The target was a bacterial DUF433 domain-containing protein, and its binding site spanned helices and loops that mixed charged, aromatic and aliphatic side chains.

Target sequence: MRFNDECLTIERLVYRENESMKEQELLKRITFNPDIFSGKPIIRGHRIAVEHILGMLVAGDSIESLLDAYPYLEKEDILACLAYAHRMVAHERVEITV

Starting antibody Fv: VH: EVQLVESGGGLVKPGGSLRLSCAASGFTFSNRMMHWVRQTPEKRLEWVATINHDGSRTYFPDSVKGRFTISRDNAKNSLYLQMNSLRAEDTAVYYCARDGGDYDYDYKQYIDVWGQGTTVTVSS VL: DIVMTQTPLSLSVTPGQPASISCKSSQRLDNEYIDASVNWYLQKPGQSPQLLIYYVSDRFSGVPDRFSGSGSGTDFTLKISRVEAEDVGVYYCMQQTQSPITFGGGTKVEIK

The predicted pose of the binder on its target:
């Protein structure tokens, strides 16, 4: 019955829309202020840059370690940094030459 | 005017318990991380506890971890310190302190405003 | 834990003369990603501590401009360009860059 196929398609479309809306909600946490770090992306208007969070994750910090070190951060703030980086990579082709 | 008023200090025997309170006014309490800092009789300042703006995370030095609990009631603009298994070295003036950071606008972390303090004496 | 070492332990100053207080941390407090949260407090006789300088060099609201802070790495300094009688008390440095929060031992400033 085509209703089952249409229902599964609708569920997948709703899932994709929910993921896009979730990412869009996370990205609202990323803000820009020309007076803070010369307009680099920051978290919720605060003087903490997305690149700082990403750099600490790369250095081996866990999400929980970051939340312990920065009491005003929420898990969603850290996920927002990852979402921002993911979006930047998706829009930019990087060719690594050896 | 920003004000922090501590209460609940007193004399208590070793092994006893005491609960300190801090009444806050003049700012948006629910946006601010809060601290307890104590000053020993030798005038050394020692950090005791920190709680984030919504109470979801708490922080303690090893010297009090497991014995002290920090909590807040944002509806009442109140901060609390529950002190258990008290020791003579816990004798101090206990200050309620506000963080200068703000959940909505500023992640800077620095203690900016102190209360008047409440005295806790742990003696046999 | 980060140890904050203050020098001198006490200071007698003629009114109108400058004063300088040093605070040294046991390890580096800043890097390319993190600003040092090093703060300076004055505790006047019979009062609670009050904030003078935060984040090394930022003057808190209402603090006179004769107070200034500087430093980086492990070495931090509070300067008073012209000491006044109201500046008497004990000065503490503090770091809030890393848990646990730690304070210096204090520097007593007196007028001679």
């Amino acid at each position: 019955m085509r209703f089952n196929d249409e229902c599964l398609t609708i569920e997948r479309l709703v899932y994709r829309e929910n993921e896009s809306m979730k990412e869009q909600e996370l990205l609202k946490r990323i803000t820009f202020n020309p007076d803070i770090f010369s307009g680099k992306p920051i978290i919720r208007g605060h003087r903490i840059a997305v690149e700082h969070i990403l750099g600490m994750l790369v250095a081996g910090d866990s999400i929980e370690s970051l939340l312990d070190a920065y009491p005003y951060l929420e898990k969603e703030d850290i996920l927002a940094c990852l979402a921002y980086a993911h979006r930047m990579v998706a829009h930019e082709r990087v060719e690594i030459t050896v | 005017e920003v004000q922090l008023v501590e209460s609940g200090g007193g004399l208590v025997k070793p092994g006893g318990s005491l609960r300190l309170s801090c009444a806050a006014s003049g700012f948006t309490f629910s946006n601010r991380m809060m601290h307890w800092v104590r000053q020993t009789p030798e005038k050394r300042l020692e950090w005791v506890a920190t709680i984030n703006h919504d109470g979801s995370r708490t922080y303690f030095p090893d010297s009090v971890k497991g014995r002290f609990t920090i909590s807040r009631d944002n509806a009442k603009n109140s901060l609390y310190l529950q002190m258990n298994s008290l020791r003579a070295e816990d004798t101090a003036v206990y200050y309620c302190a506000r963080d200068g950071g703000d959940y909505d606008y500023d992640y800077k972390q620095y203690i900016d405003v102190w209360g008047q303090g409440t005295t806790v004496t742990v003696s046999s | 834990d980060i140890v904050m070492t203050q020098t001198p332990l006490s200071l007698s100053v003629t009114p109108g003369q400058p004063a300088s207080i040093s605070c040294k941390s046991s390890q580096r407090l800043d890097n390319e990603y993190i600003d040092a949260s090093v703060n300076w407090y004055l505790q006047k006789p019979g009062q609670s501590p009050q904030l003078l300088i935060y984040y090394v060099s930022d003057r808190f609201s209402g603090v006179p401009d004769r107070f200034s802070g500087s430093g980086s790495g492990t070495d931090f300094t509070l300067k008073i360009s012209r000491v006044e009688a109201e500046d008497v008390g004990v000065y503490y440095c503090m770091q809030q860059t890393q848990s646990p929060i730690t304070f210096g031992g204090g520097t007593k400033v007196e007028i001679k």

All structures and binding outcomes described here were computed, not measured. Numbering was sequential along each chain, with binder residues marked VH or VL and unmarked residues belonging to the target. Each mutant was made from, and compared with, the reference: the best design up to that point.

The first mutant carried VH Y to P at position 103 and D to S at position 106. Predicted binding was reduced. In CDR-H3, VH Y103 had rested against R44 and hydrogen-bonded to E74, whereas VH D106 had no stable contact. Proline's side chain could not supply that bond, but no reliable complex was obtained to clarify the cause.

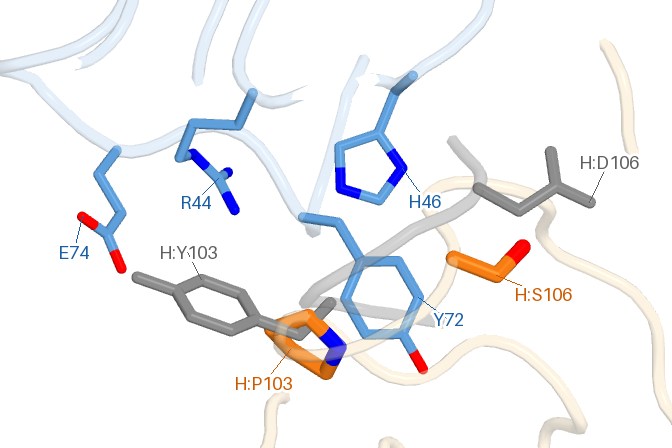
VH Y to P at position 103 and D to S at position 106 near R44 and E74, with old side chains gray, new ones orange and target residues blue. In every panel, a dashed line is a polar contact in that particular model; the text follows the consensus of the predictions, so the two can differ.

Combining VH M to F at position 33 with VH D to Y at position 106 was computed to be unfavorable. VH M33, in CDR-H1, had lain against P71 and Y72. A rigid ring may have fitted poorly there, although the mutant could not be placed confidently.

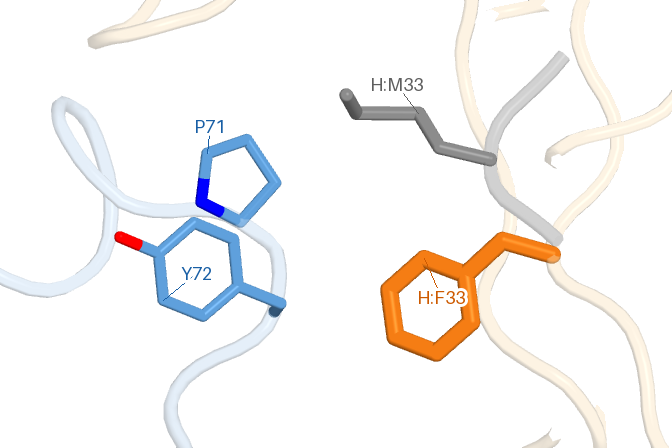
VH M to F at position 33, beside P71 and Y72.

With VH K to E at position 108 and VL Y to F at position 33, predicted binding improved. In CDR-L1, VL Y33 had contacted H52; the phenylalanine also reached K40, A49 and E51 and formed a backbone hydrogen bond with A49. Losing the hydroxyl may have let the ring settle differently. VH K108 had grazed Y72, and the glutamate found no steady partner, though its charge may have suited the site's arginines. Both substitutions entered the reference.

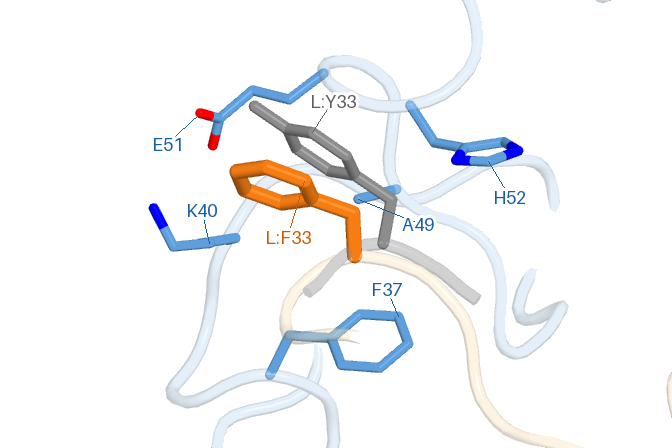
VL Y to F at position 33 near K40, A49, E51 and H52, with the old binder superimposed on the new pose.

VL E to L at position 32 and I to W at position 34 made predicted binding much weaker. VL E32 had only brushed F37, but VL I34 had nestled among I48, H52 and Y70. Tryptophan was perhaps too large for that space; no dependable pose was available to check.

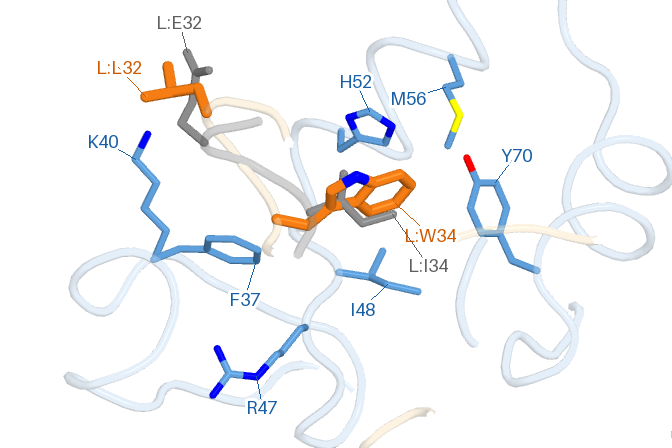
VL E to L at position 32 and I to W at position 34, near F37, I48, H52 and Y70.

Pairing VH M to I at position 33 with VL E to R at position 32 was predicted to diminish binding greatly. VH I33 kept Y72 but lost P71, and VL S99 lost its contacts with A69 and P71. VL R32 also brought positive charge near K40, suggesting repulsion.

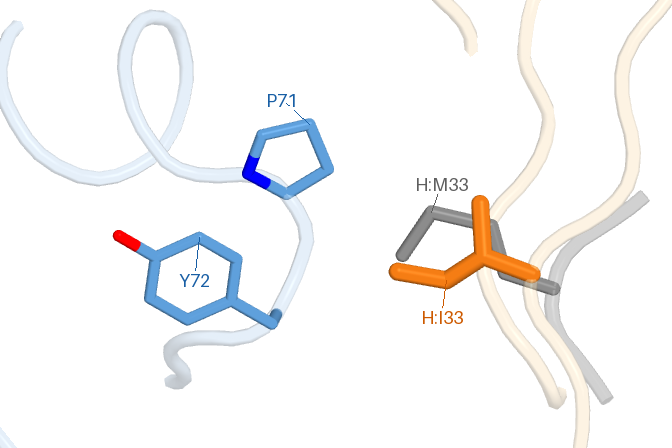
VH M to I at position 33, beside P71 and Y72.

The mutant with VH Y to E at position 105 and VL I to L at position 34 was more likely to bind, by the model. Neither residue at VH 105 engaged the target steadily, and VL L34 retained I48 and H52 but not Y70. The benefit may have been indirect: VH E108 gained a salt bridge to R47 and VH D106 met R44, although VH Y107 lost packing against R44 and H46. This mutant became the reference.

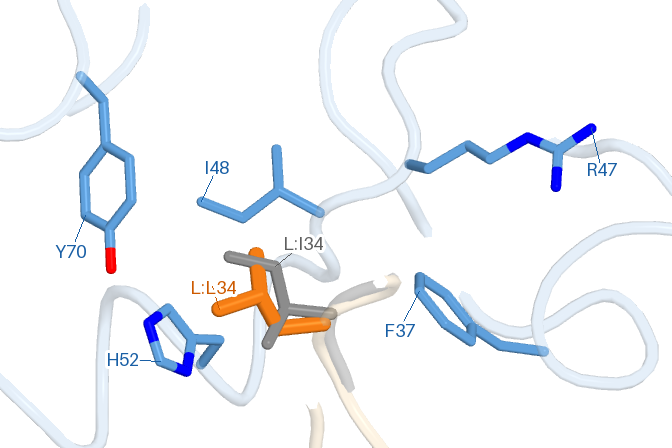
VL I to L at position 34, near I48, H52 and Y70.

After VH D to Y at position 106 and VL N to D at position 31, predicted binding was weaker. VH Y106 lost the aspartate's contact with R44. VL D31 engaged H52 more than the asparagine had, but VL F33 lost its own contact there. Either loss could have mattered.

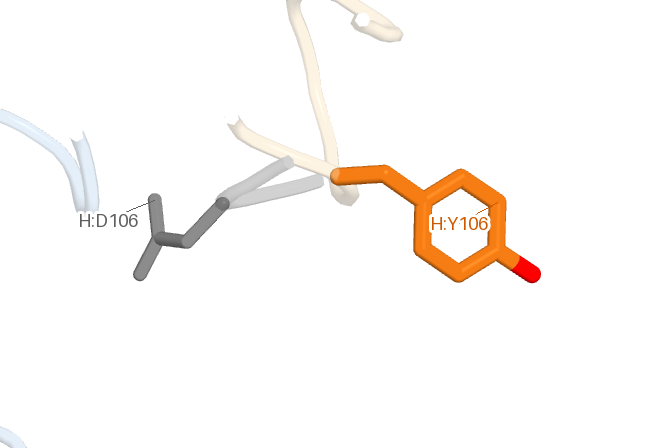
VH D to Y at position 106, with the old binder superimposed on the new pose and no target residue near enough to draw.

Alone, VH Y to D at position 59 reduced predicted binding. This CDR-H2 tyrosine had leaned on P71, whereas aspartate scarcely reached D68 or P71. The substitution probably gave up useful ring-on-proline packing while bringing two acids together.

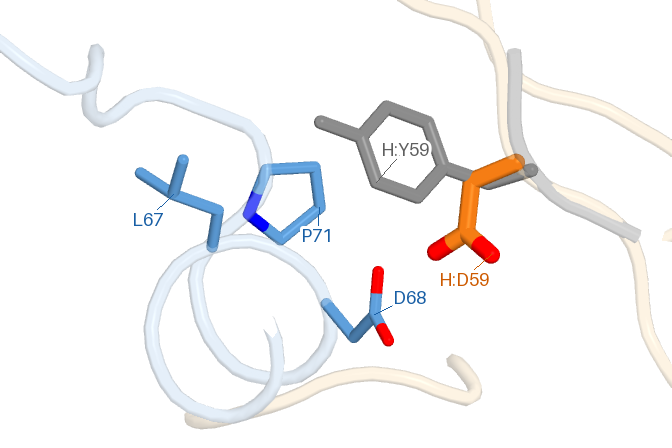
VH Y to D at position 59, near L67, D68 and P71.

VL F to R at position 33 together with VL Y to D at position 55 was computed to be unfavorable. VL R33 gained a salt bridge to E51 but lost packing against K40. In CDR-L2, VL Y55 had lain against R47, which the aspartate hardly touched. Salt bridges from VH E108 and VL D58 to R47 also disappeared, plausibly outweighing the new ion pair.

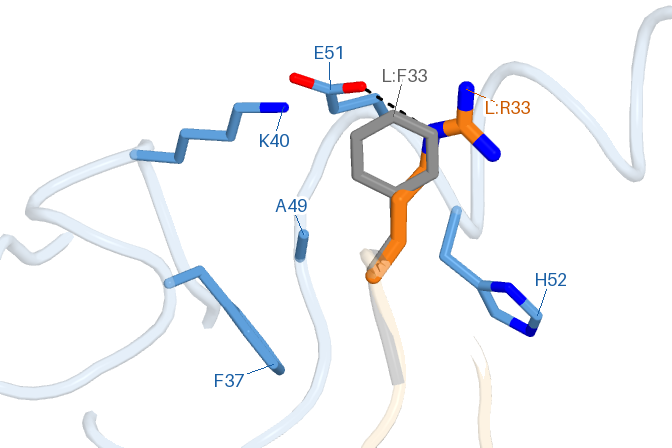
VL F to R at position 33, near K40, A49, E51 and H52.

On its own, VH Y to N at position 107 was predicted to boost binding. The tyrosine had only skimmed H46, whereas VH N107 made a backbone-mediated hydrogen bond with it, and VH Y59 gained contact with D68. A smaller residue may have let CDR-H3 sit better. The substitution was carried into the reference.

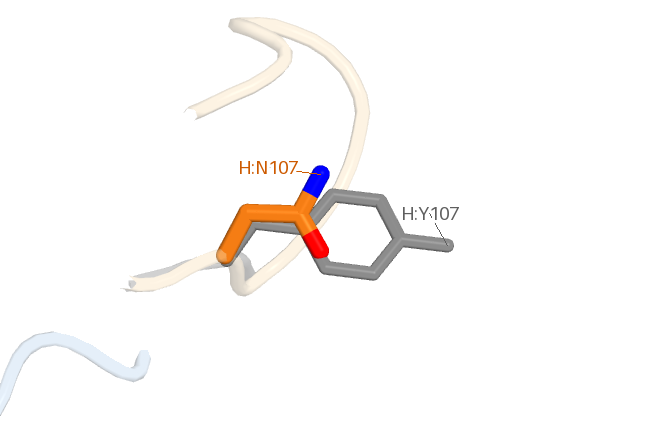
VH Y to N at position 107, with no target residue near enough to draw.

With VH D to Y at position 106 and VL F to R at position 33, the antibody was less likely to bind, by the model. VH Y106 lost the aspartate's contact with G45. VL R33 again paired with E51, but put positive charge beside K40, where phenylalanine had packed. A neutral ring seemed better suited to these mixed charges.

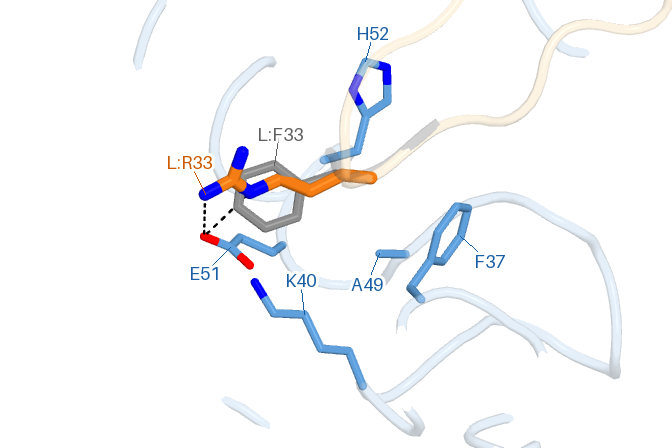
VL F to R at position 33, with K40, E51 and H52 nearby.

VL F to H at position 33 and L to V at position 34 weakened predicted binding. Histidine preserved the backbone bond to A49 but lost K40, while the shorter valine kept H52 but no longer reached I48. Both probably offered less nonpolar surface to bury.

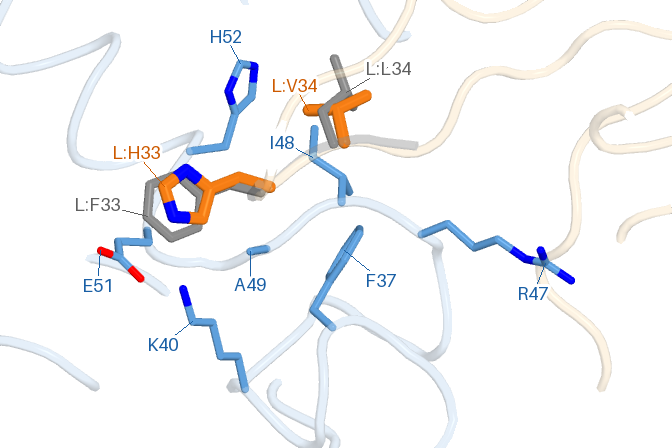
VL F to H at position 33 and L to V at position 34, near K40, I48, A49 and H52.

For VH M to L at position 33 with VH N to Y at position 107, predicted binding was reduced. Leucine retained methionine's contacts with P71 and Y72. The restored VH Y107 touched H46 without the hydrogen bond, consistent with the earlier preference for asparagine, though leucine's effect was not isolated.

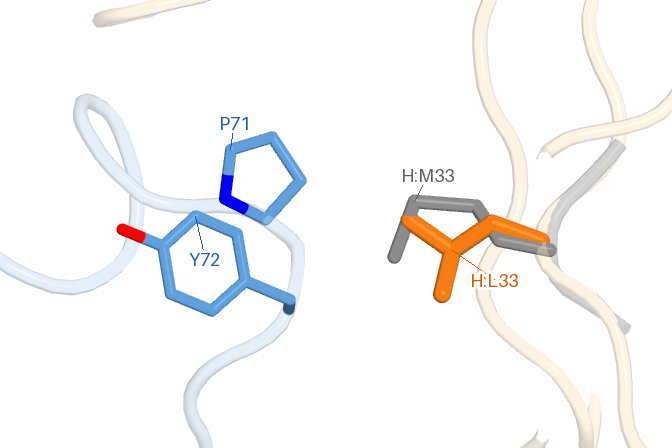
VH M to L at position 33, beside P71 and Y72.

Introducing VH D to T at position 106 and VL Y to K at position 55 was predicted to diminish binding. VH T106 lost G45, and VL K55 replaced aromatic packing on R47 with a probably repulsive charge. R47 also lost its salt bridges to VH E108 and VL D58.

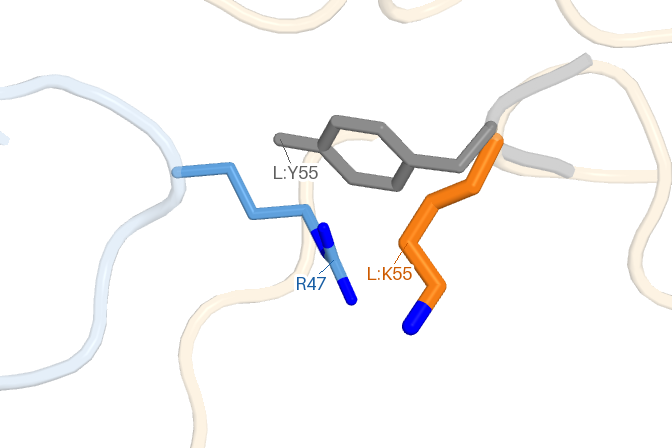
VL Y to K at position 55, beside R47.

VH Y to K at position 103 gave weaker predicted binding. Tyrosine had both touched and hydrogen-bonded to E74; lysine, despite its complementary charge, made no lasting contact. The ring probably positioned its hydroxyl in a way that a flexible side chain could not match.

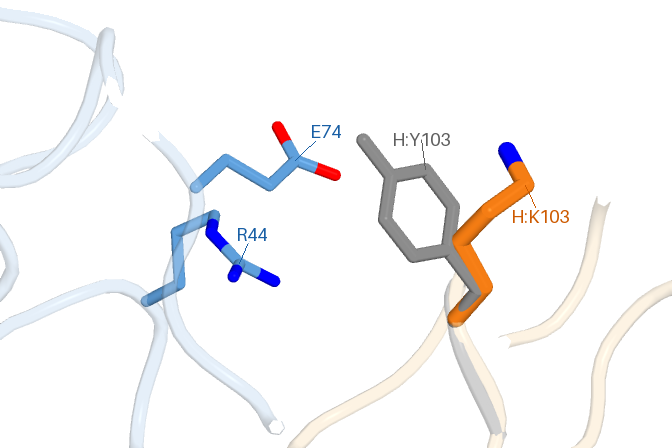
VH Y to K at position 103, near R44 and E74.

The best design carried the new residues VH E105, N107 and E108 and VL F33 and L34. Its predicted binding was much stronger than that of the starting antibody, with moderate confidence in the modelled interface.

Best design: VH: EVQLVESGGGLVKPGGSLRLSCAASGFTFSNRMMHWVRQTPEKRLEWVATINHDGSRTYFPDSVKGRFTISRDNAKNSLYLQMNSLRAEDTAVYYCARDGGDYDEDNEQYIDVWGQGTTVTVSS VL: DIVMTQTPLSLSVTPGQPASISCKSSQRLDNEFLDASVNWYLQKPGQSPQLLIYYVSDRFSGVPDRFSGSGSGTDFTLKISRVEAEDVGVYYCMQQTQSPITFGGGTKVEIK

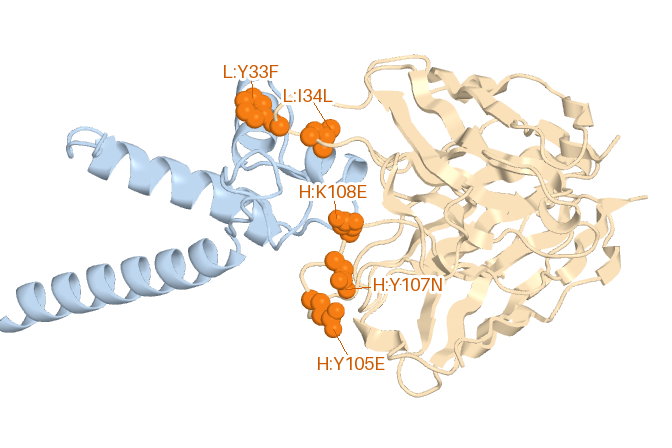
The whole final complex, with the target pale blue, the binder pale orange and side chains differing from the start as orange spheres.

Overall, the predictions favored a nonpolar ring at VL 33 against K40, A49, E51 and H52, and leucine at VL 34 against I48 and H52. Around R47, they favored acids at VH 108, VL 35 and VL 58, with tyrosine at VL 55. The P71 and Y72 patch suited methionine at VH 33 and tyrosine at VH 59, while VH R57, never varied, paired with E64 and D68. In CDR-H3, the preferred residues were VH Y103 facing E74, VH D106 by G45 and the small, polar VH N107 at H46. Choices to avoid, mostly inferred from paired substitutions, were positive charge near K40 or R47, much larger or smaller side chains at VL 34, branched or aromatic residues at VH 33, and charged replacements for well-packed rings.